# Nanobody mutations against ribonuclease P protein component

The target was the ribonuclease P protein component from Gammaproteobacteria.

Target sequence: MTEYCFPRHVRLLNAGDYQSVFNDTSSKVFAGEFLLLARKRDDDQTRLGLIVSKKTDKRAVGRNRIKRLVRDSFRHHKIPLSGLDIVFLARHGIKELENADLHNRLDKAWDQLAKKALKPTQNKKRDQSRQK

Starting nanobody, numbered sequentially along the chain: EVQLVESGGGLVQAGGSLGLSCSASGLTDDTFSLGWYRQAPGKQREFVARIYIFGIISYADTVKGRFTISRDNAKNTVYLQMNSLKPEDTAVYYCSSEDVRDRYYWGQGTLVTVSS

All structures and outcomes here were computed, not measured by experiment.

1. F to L at position 32, F to D at 54, I to V at 57 and D to V at 99, applied to the starting binder, yielded a far looser predicted binder. In the baseline, binder F32 had rested against target L35 and L37, and binder F54 against target F22 and L89. The mutant could not be placed reliably. A carboxylate among those hydrophobic side chains was a plausible cause, though the four mutations were not separated.

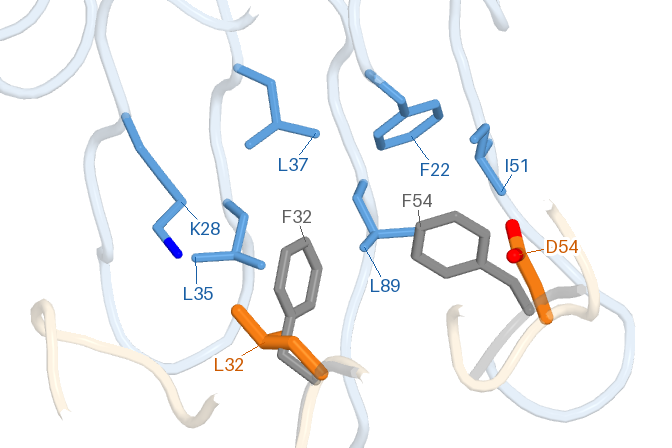
F to L at 32 and F to D at 54, overlaid on the baseline pose near target F22, L35, L37 and L89, with old side chains gray, new ones orange and target residues blue. In every panel, a dashed line is a polar contact in that particular model; the text goes by what most predictions agree on, which may be fewer bonds.

2. Once F to S at position 54 and D to S at 102 were introduced, predicted binding became neither tighter nor weaker. In CDR2, S54 still touched target F22, while neighboring binder I53 took over the contact with target L89. In CDR3, S102 replaced a salt bridge to target K28 with a hydrogen bond. These substitute contacts may have offset the losses. The baseline was unchanged.

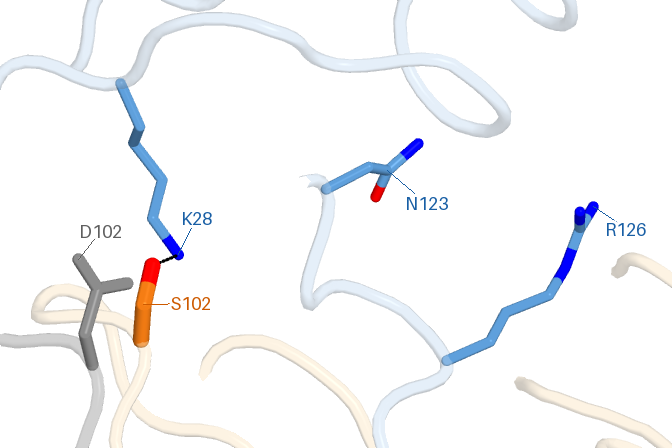
D to S at 102, with target K28, N123 and R126.

3. The mutant with R to H at position 50 and I to H at 56 was expected to bind far less tightly than the baseline. In CDR2, R50 had formed a salt bridge with target D127, and I56 had leaned on target F22. No dependable pose emerged. Histidine is mostly uncharged and more polar than isoleucine, so it may have suited neither role.

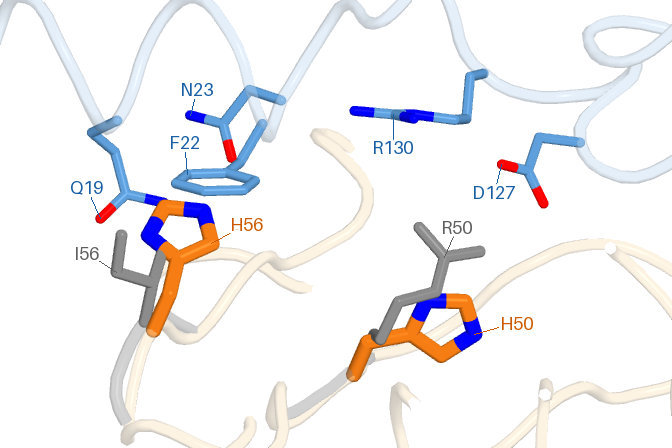
R to H at 50 and I to H at 56, overlaid on the baseline pose near target F22 and D127.

4. V to M at position 100 with D to Y at 102 rendered the binder far less potent in predicted binding. Binder V100 had sat against target F30, L35 and R91, and binder D102 had paired with target K28. The mutant's placement was uncertain. Since mutant 2 had tolerated losing the charge at 102, tyrosine's bulk was a likelier problem than its neutrality, although this pair did not isolate it.

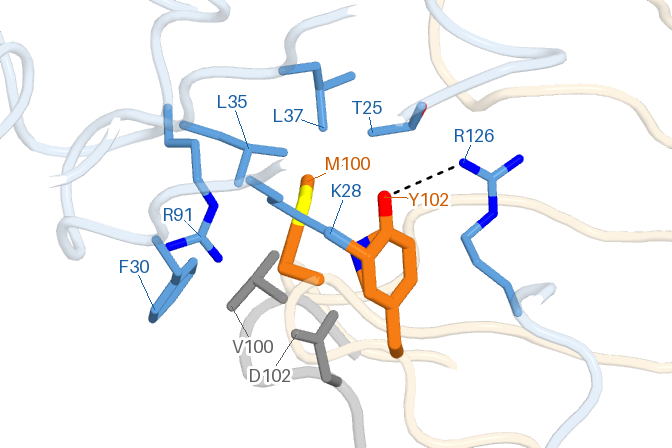
V to M at 100 and D to Y at 102, with target K28, F30, L35 and R91.

5. Together, F to Q at position 54, I to V at 56, S to L at 58 and D to W at 99 were strongly unfavorable for predicted binding. Two binder side chains facing target F22 became more polar or smaller, S58 lost the hydroxyl that had bonded to target N23, and a large ring appeared where D99 had only grazed target K28. Without a trustworthy pose, the damage could not be apportioned.

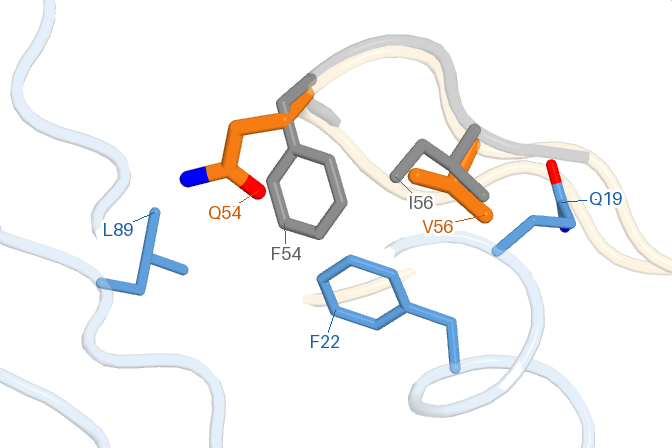
F to Q at 54 and I to V at 56, overlaid on the baseline pose near target Q19, F22 and L89.

6. D to N at position 30, F to L at 32, S to Y at 33 and F to S at 54 yielded a much looser binder in the prediction. The mutations removed the charge that had paired with target R91, shrank two hydrophobic side chains at the interface and enlarged a CDR1 residue that had made no lasting target contact. No clear binding mode remained to show which mattered.

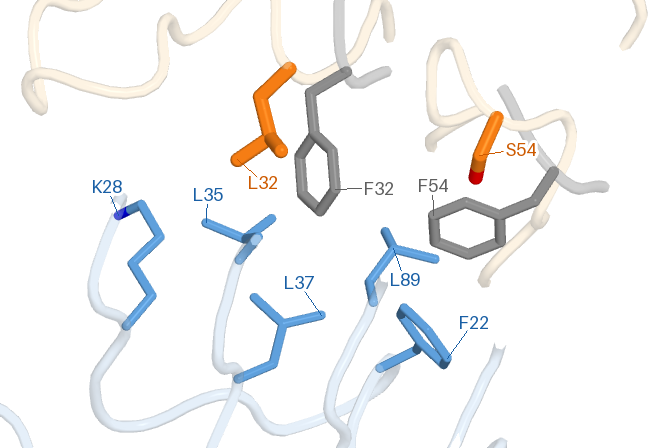
F to L at 32 and F to S at 54, with target F22, L35, L37 and L89.

7. Once E to Q at position 98 and D to Y at 102 were introduced, the nanobody became a far weaker predicted binder. Both CDR3 acids had formed salt bridges with target K28, and the mutant found no reliable pose. Removing both charges may have left that lysine poorly compensated, but the tyrosine shared with mutant 4 was also a suspect.

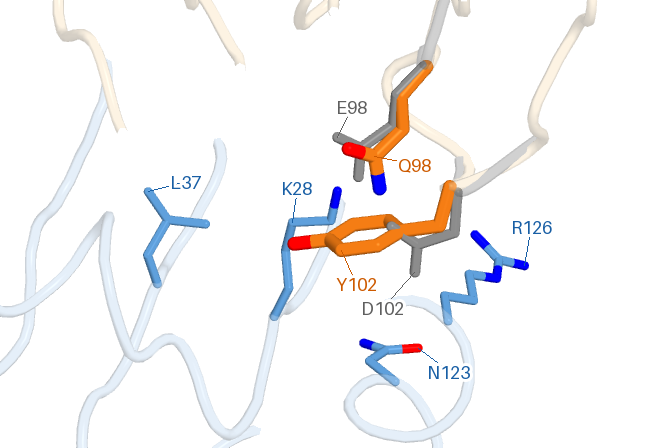
E to Q at 98 and D to Y at 102, overlaid on the baseline pose near target K28 and R126.

8. The mutant with F to L at position 32 and Y to F at 52 was expected to bind about as well as the baseline. Binder L32 kept target L35 but lost L37, and binder F52 stayed against target F22 without the former hydrogen bond to its backbone. The pose shifted, separating binder F47 and R50 from target D127. Those contacts appeared dispensable, but the mutant was not adopted.

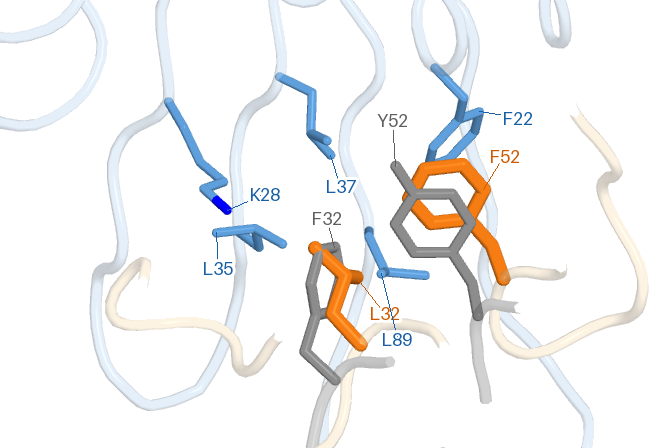
F to L at 32 and Y to F at 52, with target F22, L35 and L37.

9. R to K at position 50, Y to F at 52, I to G at 56 and S to N at 58 rendered the binder less potent in modelled binding. These CDR2 residues had engaged target D127, F22 and N23, and their replacements could not be confidently located. With F52 tolerated in mutant 8, one reasonable suspect was glycine at 56, which left no side chain to cover target F22.

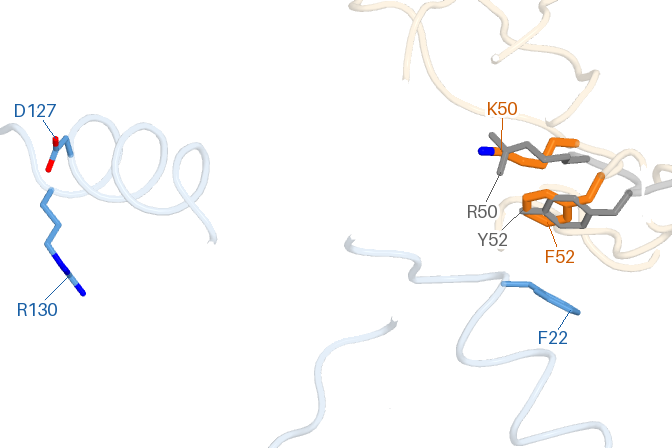
R to K at 50 and Y to F at 52, with target F22, D127 and R130.

10. D to N at position 30 with F to Y at 32 was about neutral for predicted binding and was not kept. Binder N30 held target R91 through a hydrogen bond in place of a salt bridge, and binder Y32 preserved the ring's contacts with target L35 and L37. Three of mutant 6's mutations had now been tolerated elsewhere, which pointed to its tyrosine at 33 or to accumulated losses.

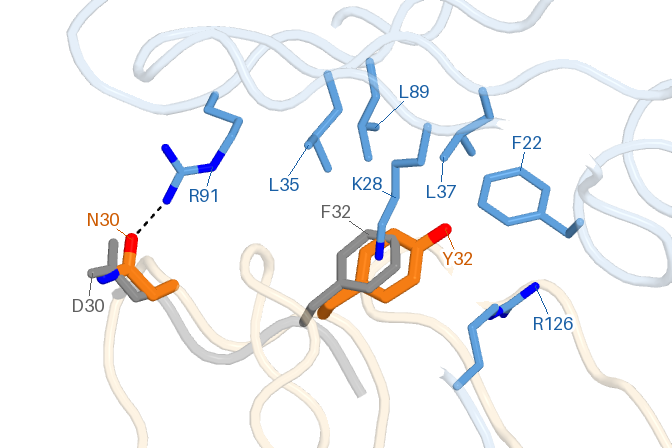
D to N at 30 and F to Y at 32, with target L35, L37 and R91.

11. Y to R at position 52 and E to D at 98, applied to the baseline, yielded far looser computed binding. The first put a charge where a ring had met target F22, and the second shortened an acid that had reached target K28. Either could have disrupted the interface, which was no longer well defined.

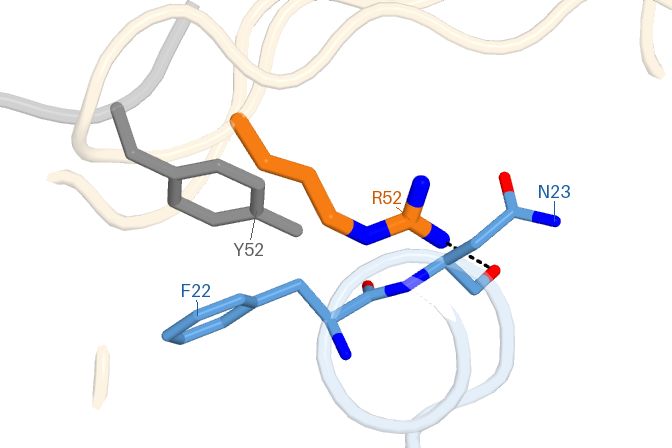
Y to R at 52, with target F22 and N23.

12. Once E to D at position 98 and R to L at 101 were introduced, predicted binding became weaker. Binder E98 had paired with target K28, and binder R101 had lain against target F30. The new pose was uncertain. A second setback with aspartate at 98 suggested that glutamate's reach mattered, though neither mutant tested it alone.

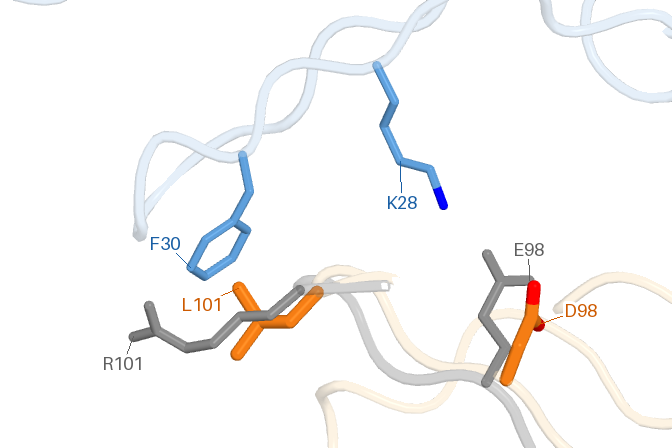
E to D at 98 and R to L at 101, with target K28 and F30.

13. The mutant with F to I at position 54 and D to S at 102 was expected to bind far more tightly, and it became the baseline. Binder I54 retained both target F22 and L89, and binder S102 hydrogen-bonded to target K28. The pose moved, again releasing target D127 from binder F47 and R50. Mutant 2 differed only in having serine at 54, so isoleucine accounted for the advantage over it, probably because its branched hydrocarbon fitted the hydrophobic patch.

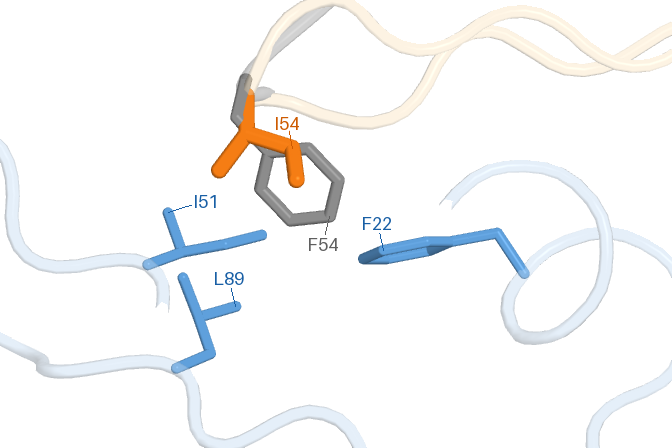
F to I at 54, with target F22, I51 and L89.

14. Y to F at position 52, I to L at 56, R to K at 103 and Y to W at 104 rendered the binder more potent in predicted binding, and all four joined the baseline. Binder F52 and L56 remained against target F22, but the hydrogen bonds from position 52 to that residue's backbone and from S102 to target K28 disappeared. Binder K103 and W104 made no consistent target contact. The contacts did not explain the gain.

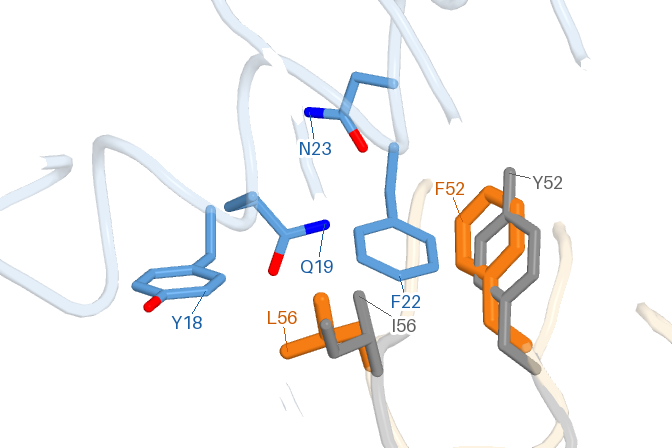
Y to F at 52 and I to L at 56, with target Y18, Q19, F22 and N23.

15. The combination of F to L at position 52, E to Q at 98, V to Q at 100 and R to Y at 101 was strongly unfavorable for computed binding. It removed a ring beside target F22 and a charge beside target K28, put a polar amide against target F30 and L35, and replaced another partner of F30. No convincing pose remained, and any of these could have contributed.

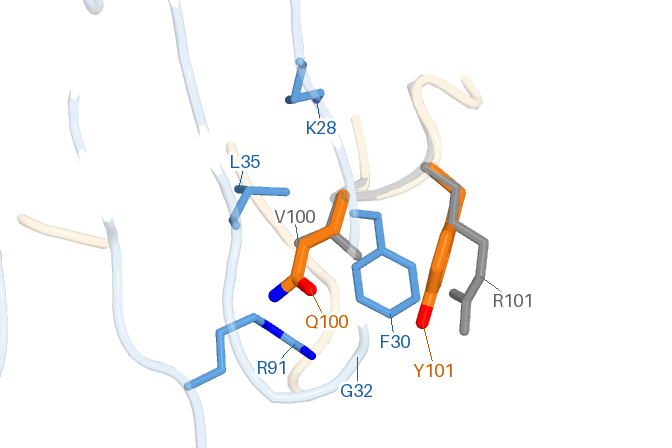
V to Q at 100 and R to Y at 101, overlaid on the baseline pose near target F30, L35 and R91.

16. S to Q at position 58 and V to M at 100 yielded a tighter predicted binder, which became the baseline. Binder Q58 rested against target N23 instead of hydrogen-bonding to it, and the longer M100 reached target R91 as well as F30 and L35. Binder D29 gained a salt bridge to target R91, D30 met target F30, and R50 bonded to the backbone of target N23, while D99 lost a backbone hydrogen bond to target K28. Neither mutation could be credited alone, but methionine's acceptance here further implicated tyrosine in mutant 4.

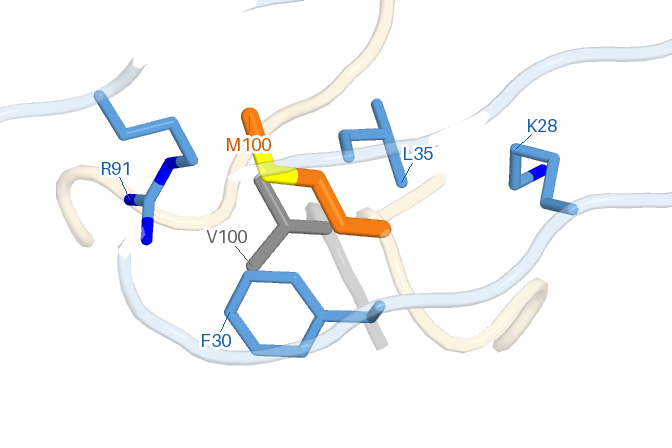
V to M at 100, with target K28, F30, L35 and R91.

17. Once L to I at position 56 and W to Y at 104 restored two starting residues, the nanobody became a weaker predicted binder. Binder L56 had touched target Q19 and F22, whereas I56 reached only F22. Binder Y104 lacked the contact with target R126 that W104 made in this baseline. The binder also lost the new D29 and R50 bonds while regaining that of D99. At least one of the two reverted residues therefore seemed useful, and both stayed in the baseline.

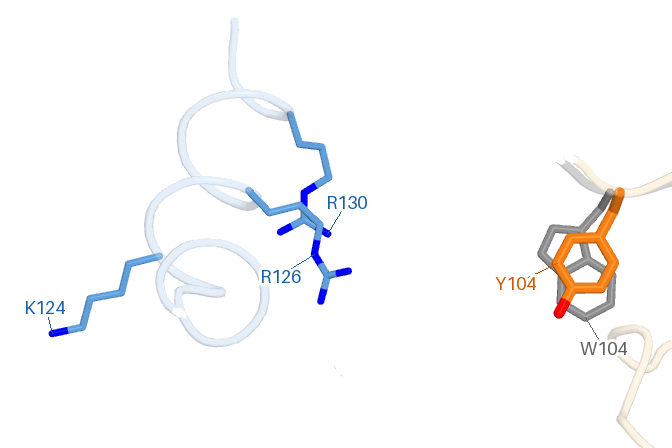
W to Y at 104, with target K124, R126 and R130.

Mutant 16 was the best design overall, with a confidently modelled interface and far better predicted binding than the start. It carried F52, I54, L56, Q58, M100, S102, K103 and W104, and its final model again showed S102 hydrogen-bonding to target K28.

Final sequence: EVQLVESGGGLVQAGGSLGLSCSASGLTDDTFSLGWYRQAPGKQREFVARIFIIGLIQYADTVKGRFTISRDNAKNTVYLQMNSLKPEDTAVYYCSSEDMRSKWYWGQGTLVTVSS

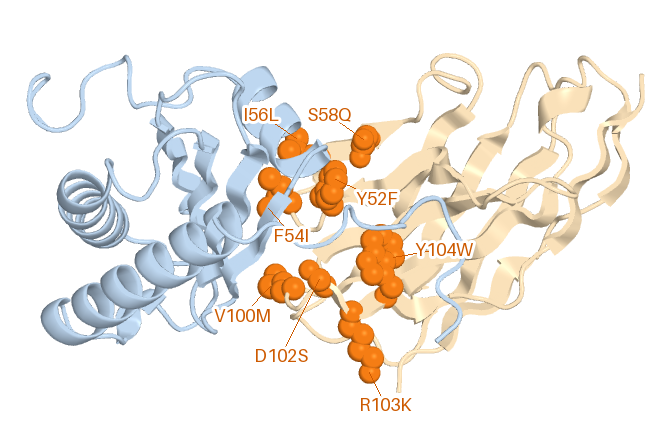
The final complex, with the target pale blue, the binder pale orange and side chains that differ from the start as orange spheres.

The predictions favored hydrophobic cover for the target's helical F22 and its strand residues F30, L35, L37 and L89. On the binder, that meant isoleucine at 54, the best-supported choice, along with an aromatic ring at 52, leucine at 56 and methionine at 100. Position 32 accepted phenylalanine, tyrosine or, in one setting, leucine. Around this core, the favored binder met target K28 with E98 and a small polar residue at 102, target R91 with D29 and D30, and target R126 with W104. The hydroxyl at 52, the charge at 102 and the salt bridge to target D127 appeared expendable. The predictions disfavored mutants carrying a charge at 52 or 54, histidine or glycine at 56, a shortened or neutral residue at 98, glutamine at 100, or tyrosine at 33 or 102, although each was tested only alongside other mutations.